Mutating a nanobody against a bacterial NLI interacting factor-like phosphatase

The target is a bacterial NLI interacting factor-like phosphatase, or possibly one domain of it: MKAIFLDIDGVLNCDRTPNPRHFPYIVDQTLLARFRKLVEASGAHVVLTSSWRVDPIGLYAARFYEVPFGDICPDMPDEPRRTEILRWLAAHTDCSRYVVIDDEDDELDGLPLFQPSGREGLSSEICNGVLDYLAGKTNRDMRAGLITRVAENIRSAFHRNKD

The starting binder is a nanobody, numbered sequentially rather than by an antibody scheme: QVQLVESGGGLVQAGGSLRLSCAASGSLFYINRVGWYRQAPGKQRELVAAIRFRRSARYADSVKGRFTLSRDNAKNTVYLQMNSLKPEDTAVYYCNVKTGRRYWGQGTQVTVSS

Computed backbone of the complex, before any changes:
Amino acid sequence: MKAIFLDIDGVLNCDRTPNPRHFPYIVDQTLLARFRKLVEASGAHVVLTSSWRVDPIGLYAARFYEVPFGDICPDMPDEPRRTEILRWLAAHTDCSRYVVIDDEDDELDGLPLFQPSGREGLSSEICNGVLDYLAGKTNRDMRAGLITRVAENIRSAFHRNKD
Amino acid sequence: QVQLVESGGGLVQAGGSLRLSCAASGSLFYINRVGWYRQAPGKQRELVAAIRFRRSARYADSVKGRFTLSRDNAKNTVYLQMNSLKPEDTAVYYCNVKTGRRYWGQGTQVTVSS
């Protein structure tokens, strides 16, 4: 099988998502619809990595918004996110290919990260890249370089226009 | 919206210490991630320290052992204790909070003289 490790904040919501009541758990329906198309087209199993998963209210909110996940990543609070993902993979040896979708790159060294802009969230360009990668149409060097370049552009508080 | 107010920056000699504060209005206690970033002149913004919900703080290699991120939930405030400061730590420091979306402070200048 193929897997998508999904963060929600900065992916299924973004700086443009309305939040006048300042709720801690929101989903942008346009971004969610885009993610659902990605899941349908890839056939990937979705594993929730978001911090929403460790708060009962957050997990309820993810279900309420109908975020399409079939599993949650192990909760290992003294370990980096990378270790939680690798623990899930060790328990699912039938997973042949996977991606991580997260707007931040910290704790994800060496993983195949697709990093949306937190300003805009999950873009069609990111979705197309994920589809090509999961289909084996591209190879991606996930050790350094490319991920750092994308991450640096996205981290700006001034909403720099990059993925 | 959540407003973030940073303070505690300034001029300090190499080897000195500063404590940055980030005070927030709103729902900080349901925060998925708190981070401190810095941007030096002519460089890109980089992560310095971060803490995710119910997790230990993590640090960039360049500051590990010298900087300590902490929070005071009663005061709705996040701190970055910076010890053994070096000239290369000179930058504008930004507080970042993720709760439903990202929120950024306006930045506070830290200048470390040799």

Every structure and binding outcome here is predicted by computation, and none is measured.

Design 1. Predict the consequence of the binder mutation R101Y, in CDR3, for target engagement, taking the starting nanobody as the reference.

Result: Probably weaker engagement. R101 rests against target D15 and hydrogen-bonds to its backbone. Tyrosine instead bonds to the backbone of target T17 and lies against T17, N19 and I26. These new contacts may not make up for removing a positive charge beside an aspartate. The reference stays.

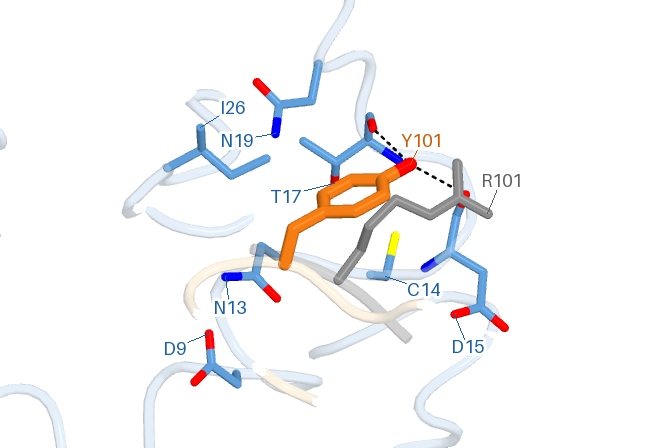
R101Y near target D15, T17, N19 and I26, with the old side chain gray, the new one orange and target residues blue. Each close-up shows one of several predicted models, with close polar atoms joined by dashes; the description keeps to bonds found in a majority of the models.

Design 2. Is binding better after R33T+S56F, in CDR1 and CDR2, or not?

Result: It is predicted to be much worse. In the reference, R33 forms salt bridges with target E104 and D106, and binder S56 hydrogen-bonds to target D78. The variant cannot be placed reliably, so its contacts are unknown. Lost charge pairing or the bulk of phenylalanine could be responsible, and neither mutation is kept.

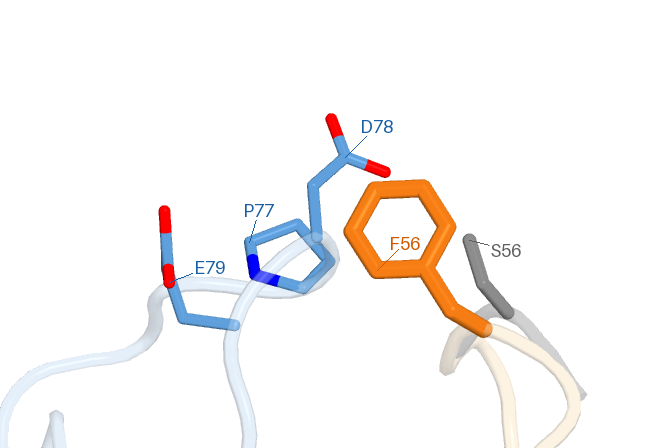
S56F laid onto the reference pose, beside target P77, D78 and E79.

Design 3. Does the R52N variant, in CDR2, represent an improvement in binding to the target?

Result: No, a predicted regression. R52 forms a salt bridge with target D106, although it also sits near the positive target R81. The shorter, neutral asparagine only grazes target D106 and E107, suggesting that the salt bridge is worth more than relief from repulsion. R52 stays.

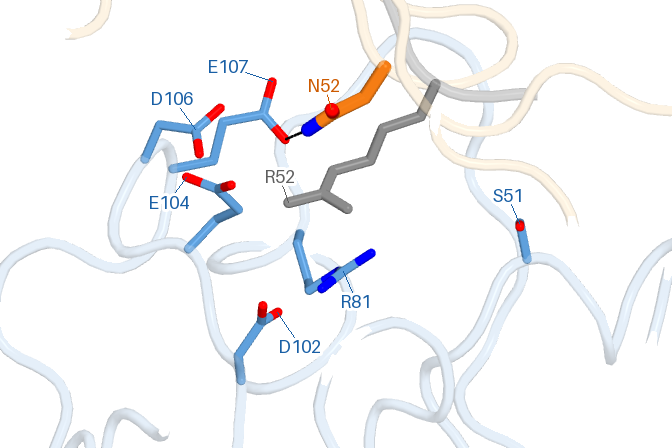
R52N among target R81, D106 and E107.

Design 4. Predict the direction in which N32D, in CDR1, shifts affinity for the target.

Result: Upward; affinity likely rises. N32 hydrogen-bonds to target D9, whereas aspartate bonds to target S51 and sits close to D7 and D9, which would ordinarily repel it. The pose also shifts: binder Y30 gains a hydrogen bond to target D9 and contact with target W52, and the backbone of binder R102 bonds to target D15. This rearrangement may outweigh the like charges. N32D joins the reference.

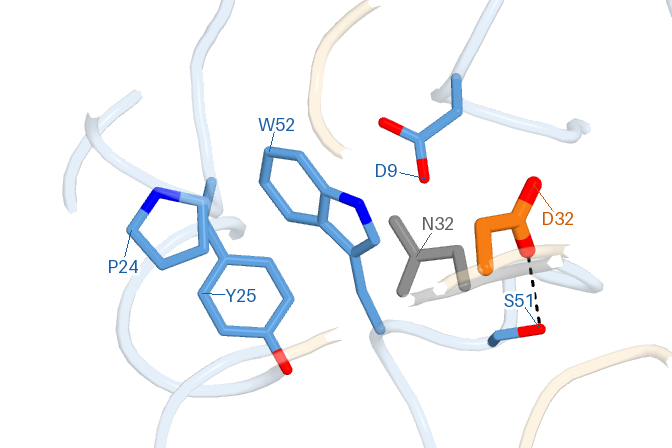
N32D with target D9, S51 and W52.

Design 5. Predict the consequence of R55K+R101Y, in CDR2 and CDR3, for target engagement.

Result: Probably no real change in engagement. R55 forms salt bridges with target D75 and E84. Lysine keeps the E84 pairing and hydrogen-bonds to the backbone of target M76 and E79. Binder Y101 again trades target D15 for T17, N19 and I26, and the pose shifts. Gains and losses may cancel, but this design alone cannot separate them. Neither mutation is carried forward.

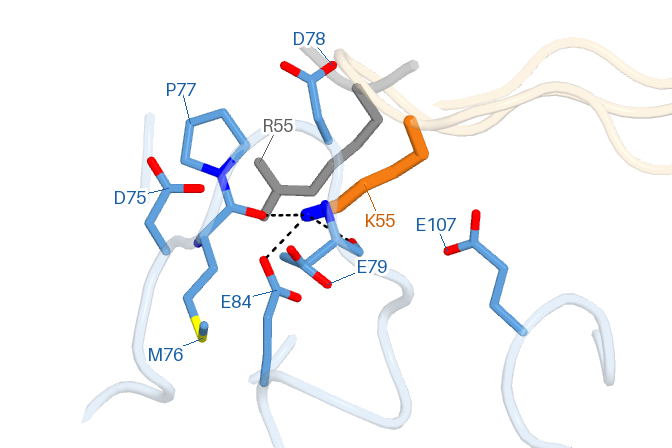
R55K with target D75, M76, E79 and E84.

Design 6. Is binding better after R54K+S56T, both in CDR2, or not?

Result: Better, yes, by prediction. R54 hydrogen-bonds to the backbone of target V54, while lysine only brushes V54 and P77. At binder position 56, serine's hydrogen bond to target D78 gives way to threonine resting against that residue, with a backbone-to-backbone bond to target P77. A closer fit there is plausible, but neither mutation is tested alone. Both join N32D in the reference.

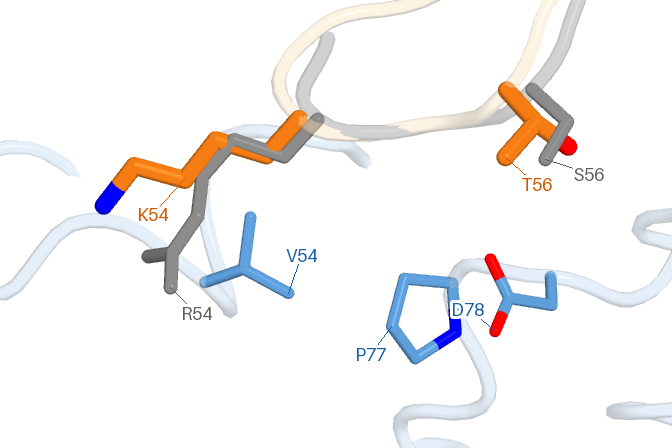
R54K+S56T beside target V54, P77 and D78.

Design 7. Does R101Y, made on this updated reference, represent an improvement in binding?

Result: No, a large predicted regression. Arginine's contact with target D15 is replaced by contacts with target N19 and I26 and hydrogen bonds to D9 and T17. The pose shifts, and binder Y30 loses its hold on target D9, P24 and Y25. The cost may therefore extend into CDR1, and it seems to depend on the surrounding sequence. R101 stays.

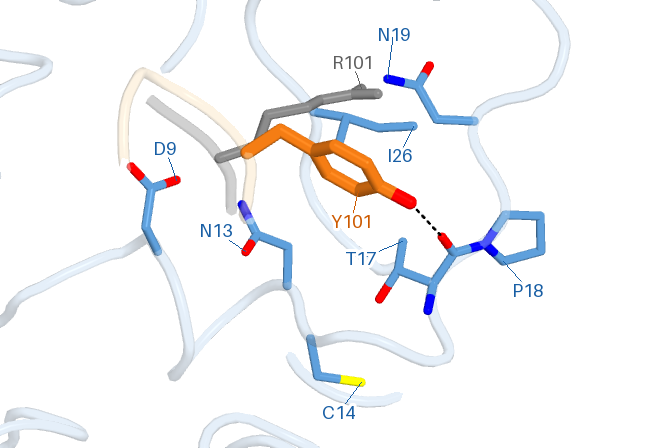
R101Y near target D9, T17, N19 and I26, with the old binder laid onto the new pose.

Design 8. Predict the direction in which R55Y, in CDR2, shifts affinity for the target.

Result: Downward; affinity likely drops sharply. The salt bridges to target D75 and E84 disappear, and tyrosine makes only glancing contact with target P77. In the shifted pose, binder F53 also leaves target D55, and framework L47 leaves target D106. A neutral ring appears to be a poor substitute for a positive charge at this acidic patch. The reference stands.

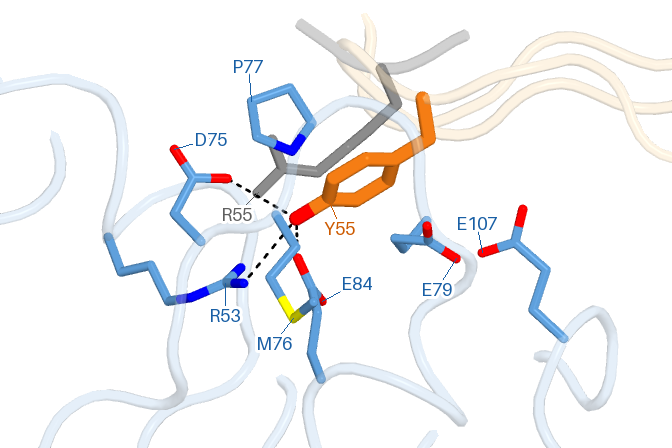
R55Y with target D75, P77 and E84.

Design 9. Predict the consequence of K98I, in CDR3, for target engagement.

Result: Probably much weaker engagement. K98 forms a salt bridge with target D103 and hydrogen-bonds to the backbone of target D9. Isoleucine still touches D9 but can make neither polar interaction, and binder Y30 loses its hydrogen bond to that aspartate too. This cluster of carboxylates likely needs a countercharge, which a hydrocarbon cannot supply. K98 stays.

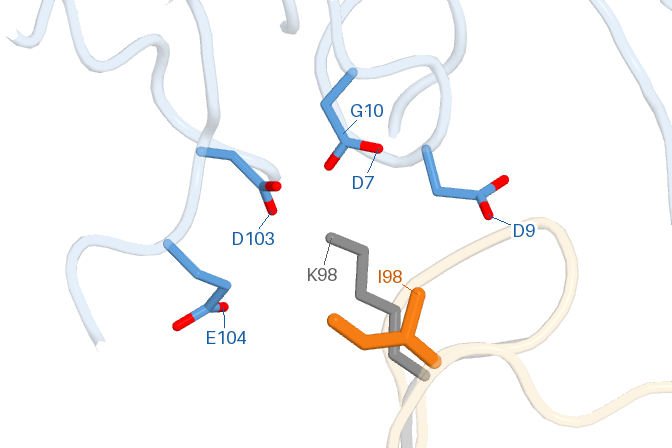
K98I among target D7, D9 and D103.

Design 10. Is binding better after R55G, in CDR2, or not?

Result: It is computed to be far worse. Glycine has no side chain to reach target D75 and E84, and it scarcely meets target E107 as the pose shifts. Binder R52 also swaps its salt bridge from target D106 to D102. Since both bulky tyrosine and tiny glycine fare badly here, lost charge is a likelier cause than size. R55 stays.

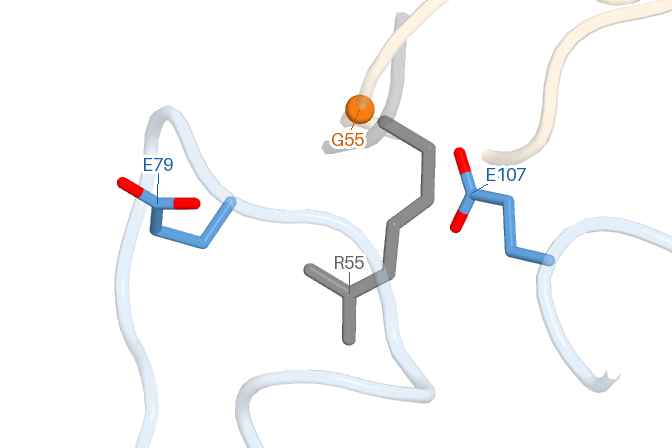
R55G near target E79 and E107, with the old binder laid onto the new pose.

Design 11. Does the L28I variant, in CDR1, represent an improvement in binding to the target?

Result: No; predicted binding is about the same. Neither leucine nor isoleucine makes lasting contact with the target, so exchanging these similar side chains plausibly matters little. Binder Y30 loses contact with target S51 at no evident cost. The reference keeps L28.

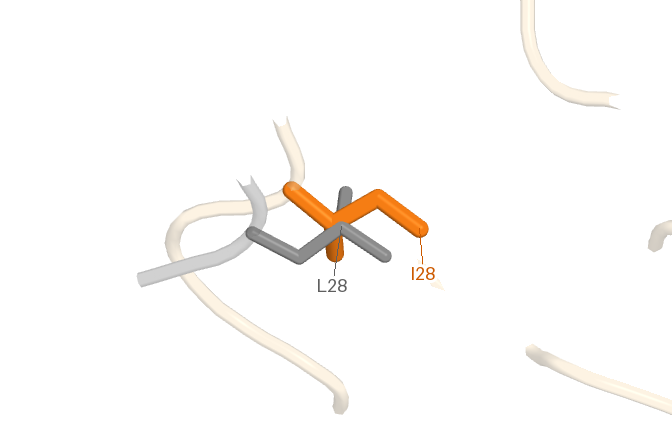
L28I, with no target residue close enough to be drawn.

Design 12. Predict the direction in which R102E, in CDR3, shifts affinity for the target.

Result: Downward; affinity likely falls a long way. In the reference, R102 forms salt bridges with target D103 and E104. Glutamate preserves the backbone hydrogen bond to target D15, but loses the bridges and puts a negative charge near E104. Turning attraction into repulsion is the probable cause, and the mutation is dropped.

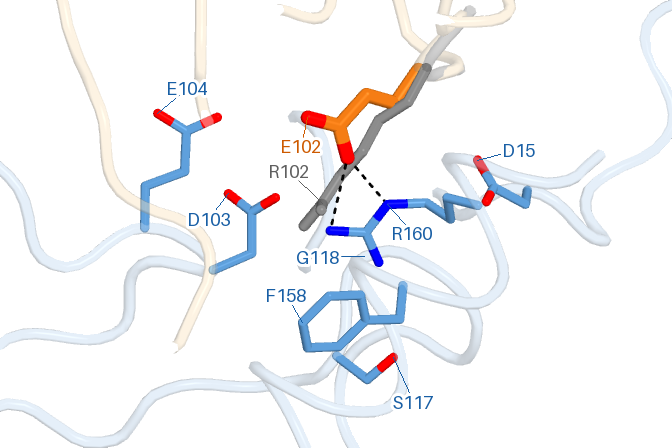
R102E with target D15, D103 and E104.

Design 13. Predict the consequence of G100A, in CDR3, for target engagement.

Result: Probably stronger engagement. Glycine only skims target D9, N13 and C14, whereas alanine settles against target N13 and I26. Its methyl group seems to fill a small space and may also make the loop less flexible. G100A is carried forward into the reference.

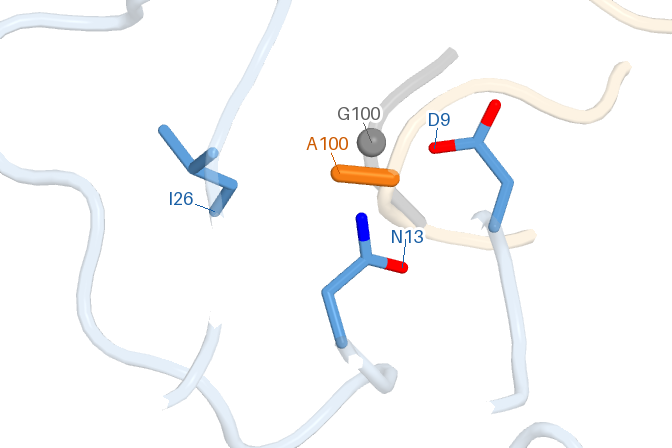
G100A beside target D9, N13 and I26.

Design 14. Is binding better after Y30K, in CDR1, or not?

Result: Not better; it is predicted to be about unchanged. Y30 hydrogen-bonds to target D9 and lies against target P24, Y25, S51 and W52. Lysine gives up P24 and W52 but stays against Y25, forms a salt bridge with D9 and hydrogen-bonds to S51. Charge pairing appears to compensate for the lost ring. Y30 stays.

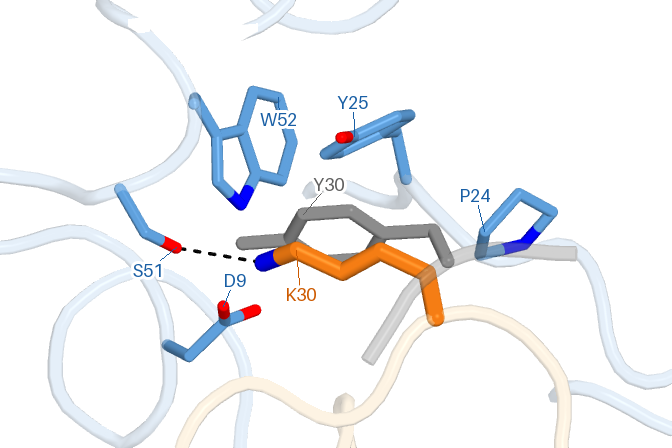
Y30K among target D9, P24, Y25, S51 and W52.

Design 15. Does R55K on its own represent an improvement in binding to the target?

Result: No; modelled binding is neither clearly better nor worse. Lysine loses arginine's salt bridge to target D75, but keeps the one to E84, stays against P77 and bonds to the backbone of M76 and E79. Set beside tyrosine and glycine, this suggests that the position needs a long, positive side chain, and that either will serve. The reference keeps R55.

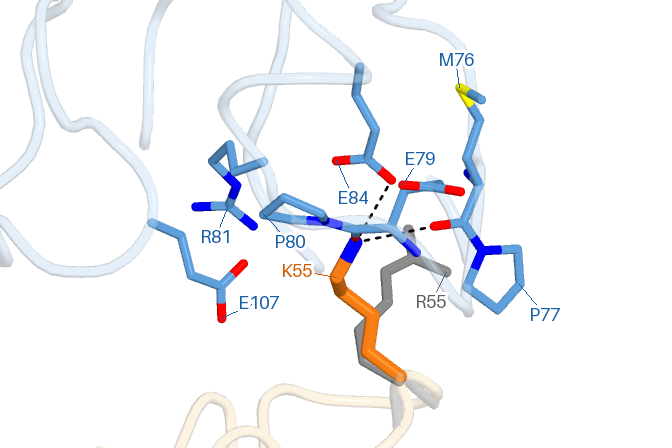
R55K with target M76, P77, E79 and E84.

Design 16. Predict the direction in which Y30M+F53R, in CDR1 and CDR2, shifts affinity for the target.

Result: Downward; affinity likely drops steeply. Methionine keeps tyrosine's contacts with target P24 and Y25 but loses those with D9, S51 and W52. Binder F53 lies against target S51, V54 and D55. Arginine in its place loses V54 while gaining a salt bridge with D55 and a hydrogen bond to Y25. Lost aromatic packing or the missing bond to target D9 may outweigh these gains, but the blame cannot be assigned to either mutation. Neither is kept.

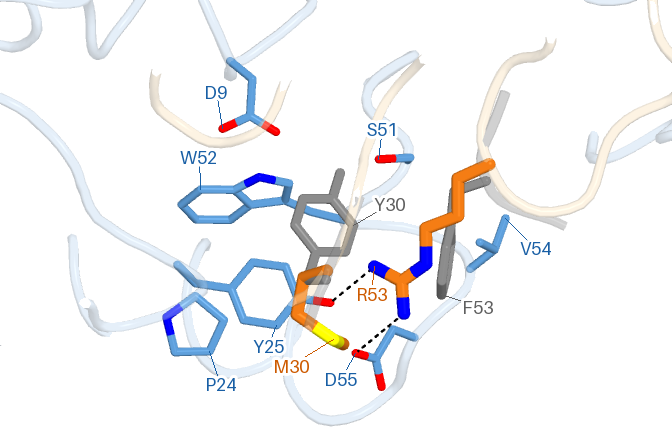
Y30M+F53R with target D9, Y25, S51, W52, V54 and D55.

The best design overall is N32D+R54K+S56T+G100A, which is predicted to bind far better than the start and has a confidently modelled interface: QVQLVESGGGLVQAGGSLRLSCAASGSLFYIDRVGWYRQAPGKQRELVAAIRFKRTARYADSVKGRFTLSRDNAKNTVYLQMNSLKPEDTAVYYCNVKTARRYWGQGTQVTVSS

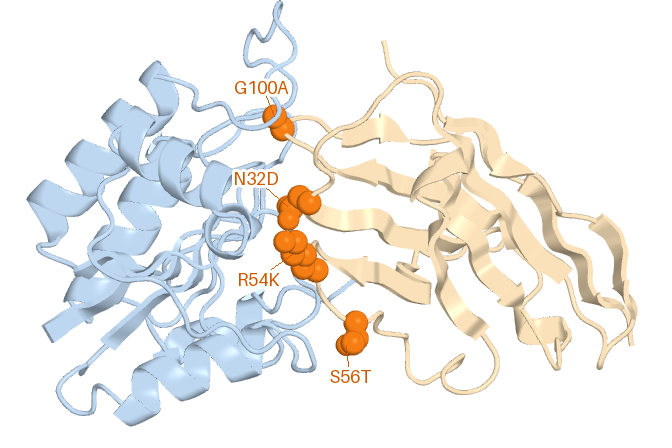
The whole final complex, with the target pale blue, the binder pale orange and the side chains of N32D+R54K+S56T+G100A as orange spheres.

The predictions favor a binder that meets this acidic surface with long, positive side chains. Binder R52 pairs with target D106 and E107, arginine or lysine at binder position 55 with target E84, binder K98 with target D7 and D103, and binder R102 with target D103. Binder R101, beside target D15, is preferred to tyrosine. Binder R33, paired with target E104 and D106, probably belongs in this group, although it is never mutated alone.

Around those charges, the predictions favor a close fit. Binder position 100 prefers alanine to glycine, and position 30 accepts tyrosine or lysine, either of which can bond to target D9. Aspartate is favored at binder position 32 despite its acidic neighbors, so charge alone is an incomplete guide. Binder K54 and T56 are supported only as a pair, and the case for keeping F53 also rests on a double mutation.

The changes to avoid, on these predictions, are neutralizing or reversing the binder's paired positive charges and replacing its aromatic Y30 and F53 together with methionine and arginine.